# Nanobody substitutions at a site on Stenotrophomonas TonB

A loop phenylalanine of the Stenotrophomonas energy transducer TonB lay at the centre of this site, touched by all three complementarity-determining regions (CDRs) of the starting nanobody. No binder described here was made or assayed; structures and binding effects alike were predicted.

Target sequence: MQVVLVAQLDELGHVSNVMVARSSGLREMDRAAVTSVRQWRFDPVVVEGVALHARMRVRLTFAPGAEMPSG

Starting nanobody: ELQLVESGGGLVQAGGSLTVSCAASGDTSRIIYMGWSRQAPGKERELVAEIIFERFINYADTVKGRFTISRDNAKNTLYLQMNSLKPEDTAMYYCAALTISSRGRQPFHWGQGTQVTVSG

Here is the predicted structure of the unmutated complex.
């Protein structure tokens, strides 16, 4: 299961808006993902020493098998 | 840097009950997923139970009705209550978590596991 969000960030890394770019296929899951990301503060985007407003793509994947340690 | 430590595994008689725990430490405020997987000798690791966004709970069909996943947010601890245990439930039980980092990455974390052995 996957949902892709785009978060609008201010110069301090706060989230001003969140859009669903790819739905999980479950509306309530999409809402939970948006709510969760809106609560977080991210690192500011800095280009050549200047902190900017930015858009950040957040891909949430709930399929653990591909990242499990072999052993 | 999130760390997960499982505990509570052991030897239990068939038909018995056991609770395993997973203590999360480090940056636990960004956890969006926690779950239990298990691996028996010679078998692939399989999902047992999971909680997504502290709300959406799923179970594997083989444990539904017998196992209950829960999370204590104050203690940052995930639990798996296992009832009506069968020898087929014998496995190493692993805790997993997915976080979202301050850079928007979604690192996936595993514990070292706790052994559950069910004797008939």
């Amino acid at each position: 299961m996957q949902v892709v969000l785009v978060a609008q960030l201010d110069e301090l890394g706060h989230v001003s808006n969140v859009m669903v770019a790819r739905s999980s296929g479950l509306r309530e899951m999409d809402r939970a993902a948006v709510t969760s990301v809106r609560q977080w503060r991210f690192d500011p985007v800095v280009v050549e020493g200047v902190a900017l407003h930015a858009r950040m793509r957040v891909r949430l994947t709930f399929a653990p098998g591909a990242e499990m340690p072999s052993g | 840097e999130l760390q997960l430590v499982e505990s509570g595994g052991g030897l239990v008689q068939a038909g018995g009950s056991l609770t395993v725990s997973c203590a999360a430490s480090g940056d636990t405020s960004r956890i969006i997923y926690m779950g239990w997987s298990r691996q028996a000798p010679g078998k692939e690791r399989e999902l047992v139970a999971e909680i997504i966004f502290e709300r959406f709970i799923n179970y594997a069909d083989t444990v539904k009705g017998r196992f209950t996943i829960s999370r204590d947010n104050a203690k940052n601890t995930l639990y798996l209550q296992m009832n009506s245990l069968k020898p087929e439930d014998t496995a190493m039980y692993y805790c997993a978590a997915l976080t979202i980092s301050s850079r928007g990455r979604q690192p996936f974390h595993w514990g070292q596991g706790t052994q559950v052995t069910v004797s008939g």

Numbering ran sequentially along each chain, following no antibody scheme. Substitutions were always in the binder, and the baseline was the best design at each point.

## Arg30 to Met, Ser102 to Tyr, Phe108 to Leu

This candidate ranked far below the starting baseline and could not be placed reliably. Met30 removed a CDR1 side chain suited to hydrogen bonding with the backbone of target Arg41. In CDR3, Ser102 had bonded to target Asp43 and Phe108 had rested against Pro64 and Glu67, so several losses were possible.

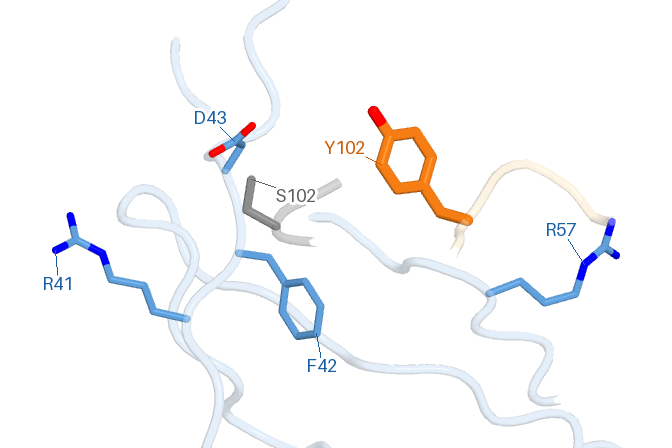
Ser102 to Tyr overlaid on the earlier pose near target Arg41 and Asp43, with the old side chain gray, the new orange and the target blue. These views use one predicted model apiece and draw its polar contacts as dashes; the text goes by what most predictions agree on, which may be fewer bonds.

## Ile52 to Leu, Gly104 to Ala, Phe108 to Val

The trio underperformed badly in silico, with no dependable pose. Ile52 in CDR2 had touched target Met29 and Phe62, where leucine's different branching may have fitted poorly. CDR3 also gained a methyl group at 104 and lost its ring at 108.

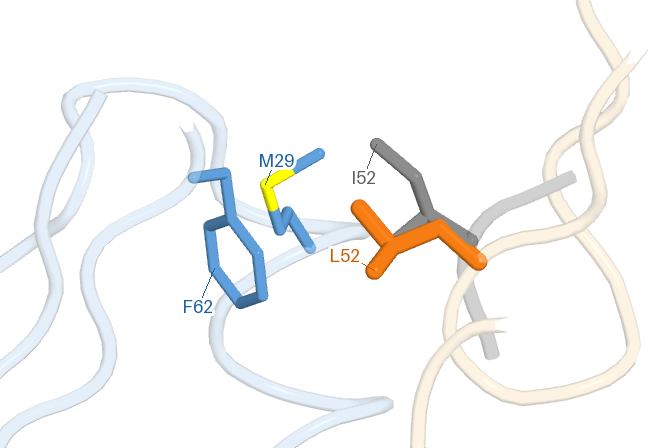
Ile52 to Leu beside target Met29 and Phe62.

## Tyr33 to Phe, Leu98 to Tyr, Phe108 to Trp

This candidate ranked lower, and its placement was uncertain. Binder Tyr33 and Leu98 had both contacted target Phe62, and larger side chains at 98 and 108 may have crowded that loop.

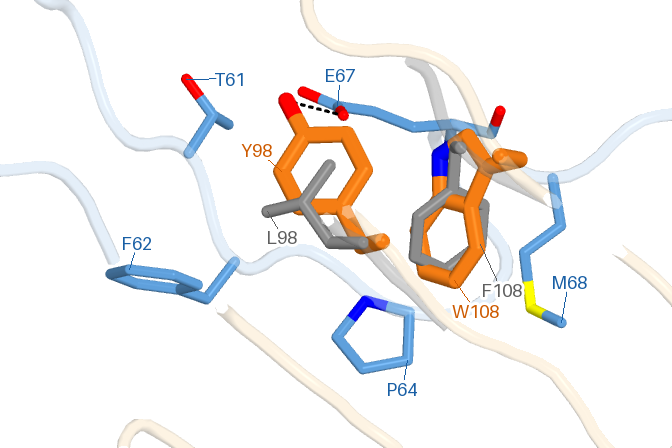
Phe108 to Trp and Leu98 to Tyr near target Phe62, Pro64 and Glu67.

## Ile32 to Leu, Phe53 to Leu, Ser101 to Leu

The modelled interface deteriorated sharply, leaving no trustworthy geometry. Binder Ile32 had met target Trp40, Leu60 and Phe62, while Phe53 spanned the target helix and Phe62. Ser101 had only grazed target Phe42. Hydrophobicity alone was apparently insufficient.

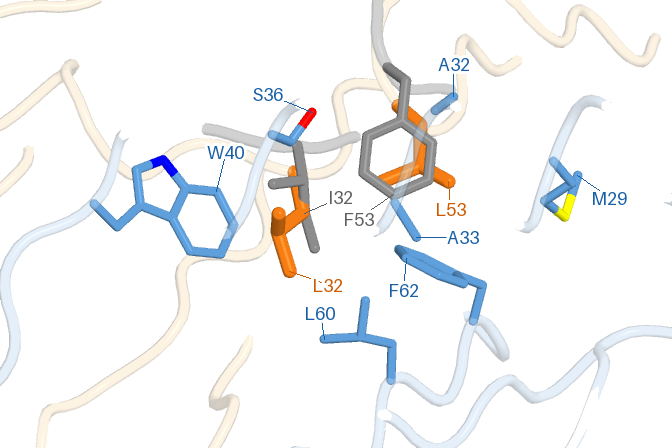
Phe53 to Leu and Ile32 to Leu among target Met29, Trp40 and Phe62.

## Gly104 to Trp, Phe108 to Val

The pair ranked worse and lacked a clear binding mode. Binder Gly104 had skimmed target Phe42, Met56 and Val58, perhaps leaving little room for an indole. Val108 offered less surface for covering target Pro64.

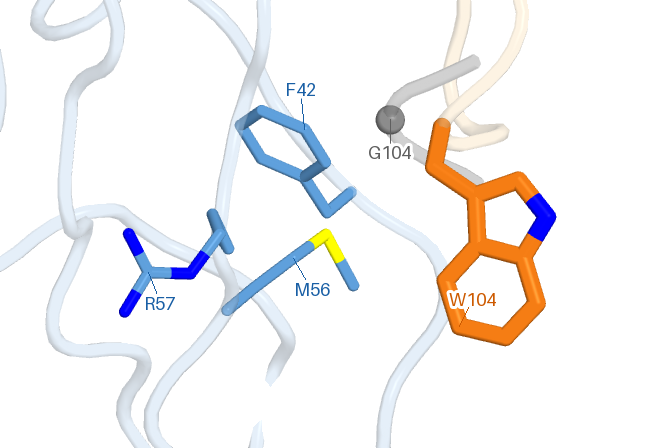
Gly104 to Trp near target Phe42, Met56 and Arg57.

## Gln106 to Glu, Phe108 to Asp

These substitutions underperformed in silico. Gln106 in CDR3 had lain along target Arg59 and Leu60, bonding to the Arg59 backbone. Burying two new carboxylates could have been costly, but no reliable pose was available to check this.

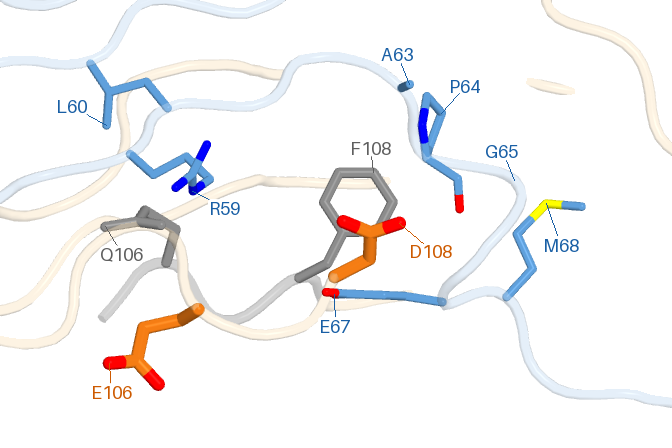
Gln106 to Glu and Phe108 to Asp overlaid on the earlier pose near target Arg59 and Pro64.

## Ile52 to Leu, Ser101 to Tyr

This candidate ranked much lower, its placement unresolved. Leu52 may again have disturbed packing against target Met29 and Phe62, although the bulky Tyr101 near target Phe42 was also a plausible cause.

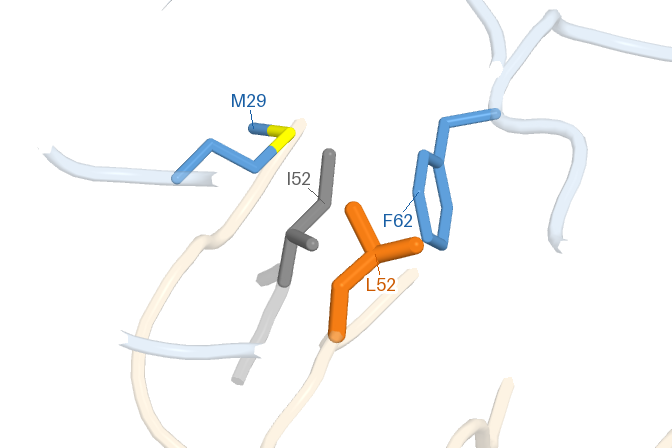
Ile52 to Leu with target Met29 and Phe62.

## Phe53 to Gly, Arg103 to Lys

The ranking fell steeply, and no credible pose emerged. Gly53 deleted the ring that had covered target Met29, Ala32, Ala33, Ser36 and Phe62. That probably mattered more than Lys103, which kept the charge used to pair with target Asp43.

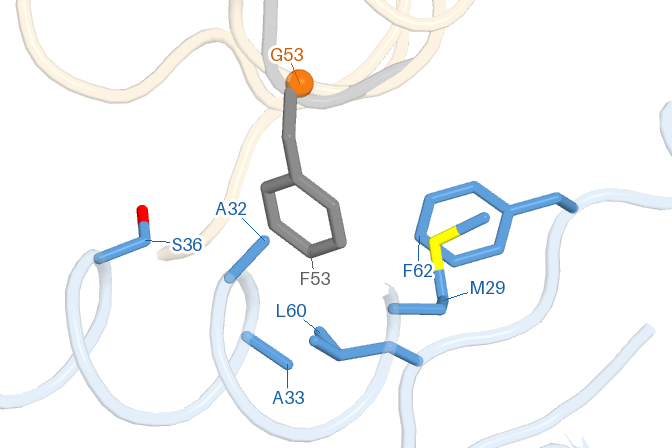
Phe53 to Gly overlaid on the earlier pose near target Met29, Ser36 and Phe62.

## Ser102 to Lys, Phe108 to Asp

This pair outperformed the start in silico and became the baseline. Lys102 lost serine's side-chain hydrogen bond to target Asp43 but kept the backbone pairing. Asp108 left target Glu67, stayed against Pro64 and bonded to the Gly65 backbone, while binder Ala96 and Leu98 also reached Pro64. A short hydrogen-bond acceptor may have let the target loop settle closer, though neither substitution was tried alone.

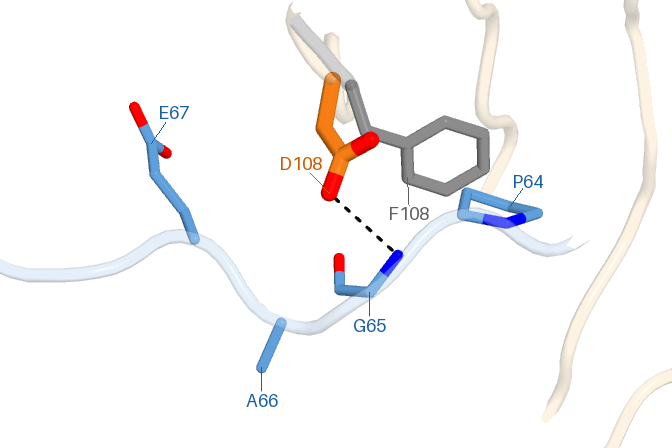
Phe108 to Asp beside target Pro64, Gly65 and Glu67.

## Glu54 to Gly, Ile57 to Thr, Gln106 to Glu

Against the new baseline, this candidate ranked far worse and had no dependable placement. Glu54 and Ile57 in CDR2 had lacked persistent target contacts. The baseline's Gln106 touched target Leu60 and bonded to the Thr61 backbone, making it the only direct contact altered.

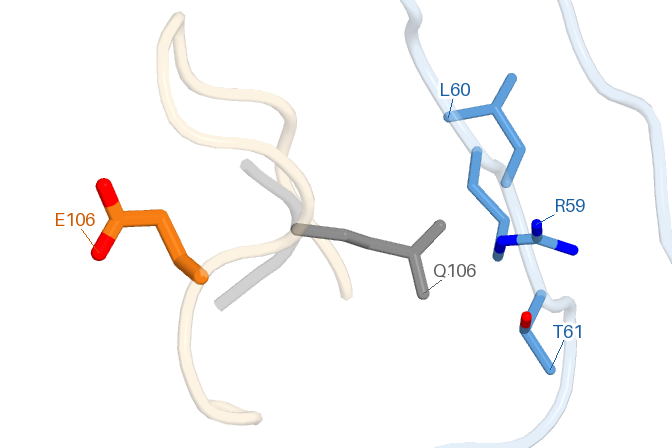
Gln106 to Glu overlaid on the earlier pose near target Arg59, Leu60 and Thr61.

## Ile57 to Thr, Gln106 to Glu

The pair also ranked far lower, so the preceding loss had not required Gly54. A charge beside target Leu60 and Thr61 may have been unfavorable in this version of CDR3, but the pose was too uncertain to tell.

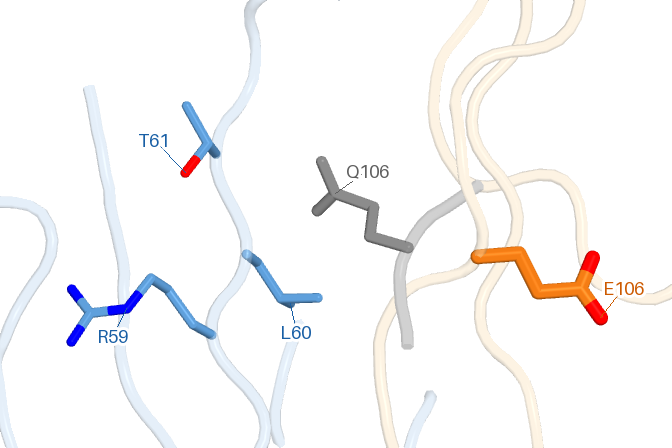
Gln106 to Glu superimposed on the earlier pose beside target Leu60 and Thr61.

## Lys102 to Gly, Gln106 to Glu

The modelled interface deteriorated greatly, with no well-defined arrangement. Alongside the new charge at 106, glycine may have loosened the backbone that had paired with target Asp43.

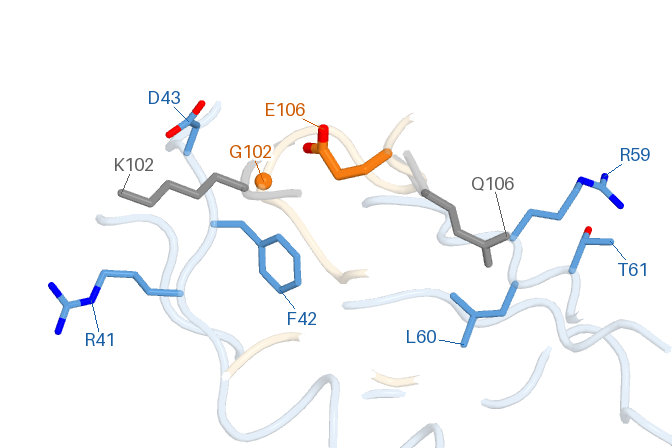
Lys102 to Gly and Gln106 to Glu overlaid on the earlier pose near target Asp43 and Thr61.

## Ile57 to Thr, Gln106 to Glu, Pro107 to Ala

This candidate ranked far higher, and all three substitutions entered the baseline. Glu106 kept glutamine's contacts and added hydrogen bonds to target Thr61 and the Phe62 backbone. Binder Leu98 gained target Ala63, while Ile100 lost target Phe42.

Neither 57 nor 107 steadily touched the target before or after. Yet Ala107 alone separated this candidate from the poorly ranked Thr57 and Glu106 pair. Removing proline's ring plausibly freed the backbone to position the neighbouring glutamate.

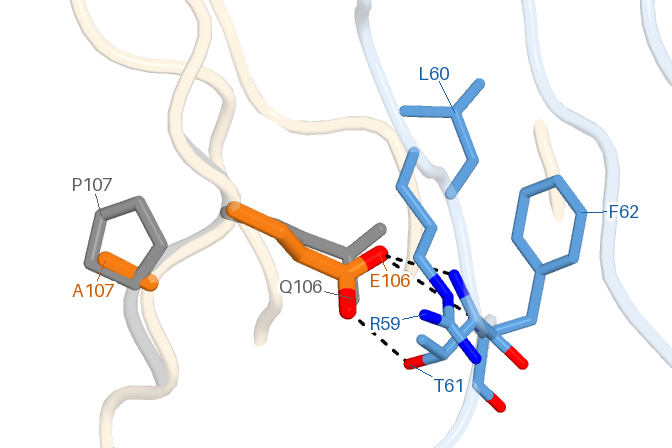
Gln106 to Glu and Pro107 to Ala near target Leu60, Thr61 and Phe62.

## Glu50 to Ile, Phe53 to Ile, Glu106 to Val

These substitutions underperformed heavily in silico and gave no reliable pose. Val106 could form no side-chain hydrogen bonds, and Ile53 lacked the flat ring that had covered the target helix. Binder Glu50 had only brushed target Phe62.

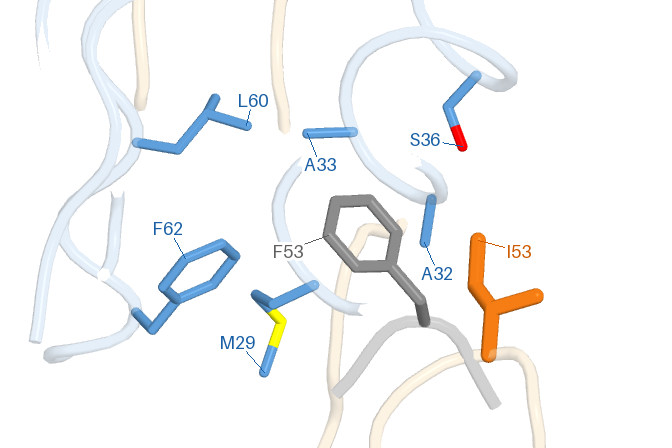
Phe53 to Ile overlaid on the earlier pose near target Met29, Ala32 and Phe62.

## Ile32 to Val, Phe53 to Tyr, Leu98 to Arg

This combination ranked much worse. The shorter Val32 lost target Leu60, and Tyr53 lost target Met29. Arg98 exchanged packing on target Phe62, Ala63 and Pro64 for a bond to the Thr61 backbone. Binder Tyr33, Ile52 and Phe56 also shed contacts, suggesting a broad loss of nonpolar packing that Lys102's new contact with target Phe42 did not offset.

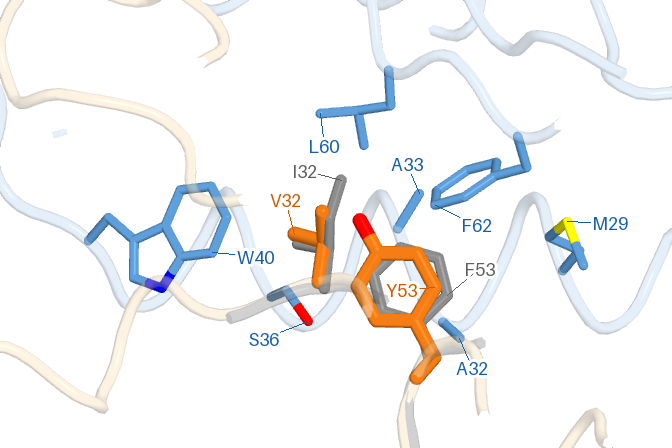
Phe53 to Tyr and Ile32 to Val among target Met29, Trp40, Leu60 and Phe62.

## Ile32 to Val, Ile100 to Pro, Gly104 to Phe

The candidate ranked far below the baseline, with its geometry in doubt. Binder Ile32 and Ile100 had shared target Trp40 and Leu60. Trimming both may have uncovered that patch, while Pro100 and Phe104 could have distorted CDR3.

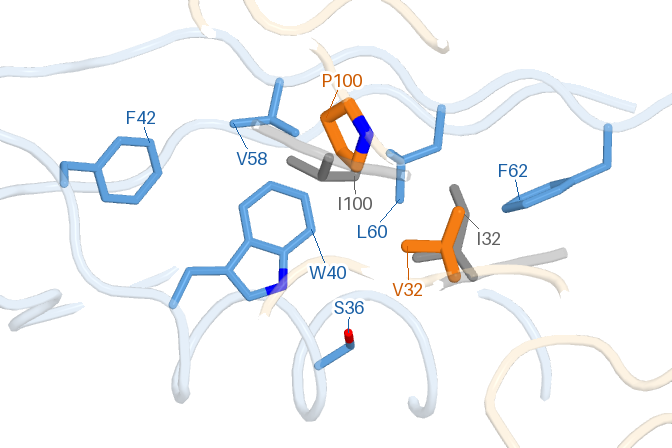
Ile32 to Val and Ile100 to Pro near target Trp40, Val58 and Leu60.

## Thr28 to Val, Tyr33 to His

The modelled interface deteriorated markedly, and the nanobody shifted. Binder position 28 still made no steady contact, while the smaller His33 kept target Phe62 but lost Pro64. Binder Ile32 left target Trp40 and Phe62, and Arg45 left target Met68. New CDR2 contacts with target Leu60, Glu67 and Met68 apparently did not compensate.

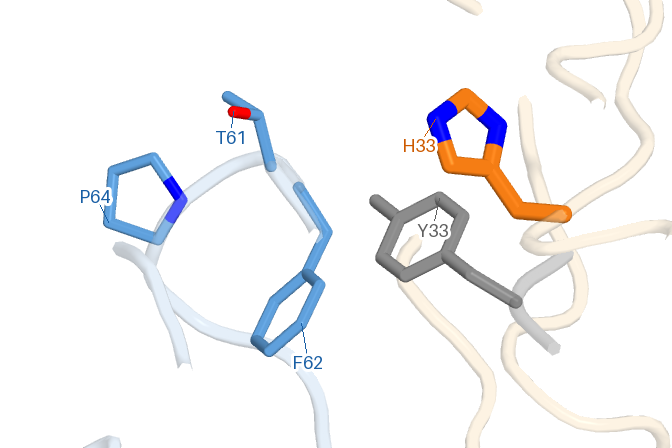
Tyr33 to His beside target Thr61, Phe62 and Pro64.

## Ile57 to Thr, Ser102 to Lys, Gln106 to Glu, Pro107 to Ala and Phe108 to Asp together

The best design carried these five substitutions, ranked far above the start and had a confidently predicted interface.

Final nanobody: ELQLVESGGGLVQAGGSLTVSCAASGDTSRIIYMGWSRQAPGKERELVAEIIFERFTNYADTVKGRFTISRDNAKNTLYLQMNSLKPEDTAMYYCAALTISKRGREADHWGQGTQVTVSG

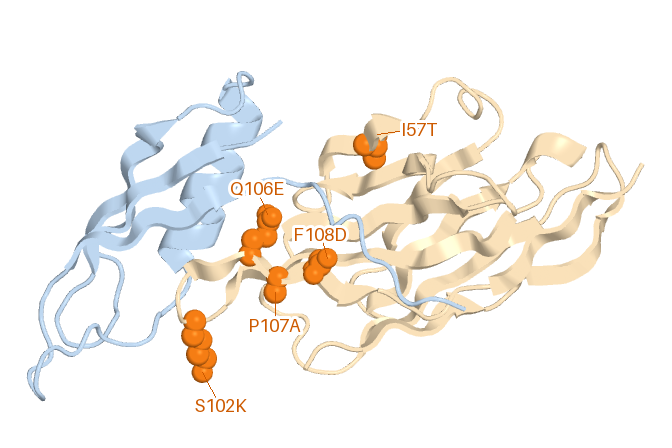
The final complex, with the target pale blue, the binder pale orange and substituted side chains as orange spheres.

The predictions favored nonpolar and aromatic packing around target Phe62 from binder Ile32, Tyr33, Ile52, Phe53 and Leu98. Binder Phe53 and Phe56 covered the helix, Ile100 met target Trp40, Val58 and Leu60, and framework Arg45, Tyr94 and Trp110 met target Met68. Binder Arg55 and Arg103 formed salt bridges with target Glu28 and Asp43, respectively.

In CDR3, the models preferred preserved backbone pairing at 102 and hydrogen-bonding carboxylates at 106 and 108, with Glu106 favored only alongside Ala107, and Asp108 alongside Lys102. They disfavored combinations that shrank or reshaped the hydrophobic side chains around target Phe62, enlarged binder positions 101 or 104, or placed Glu106 next to Pro107.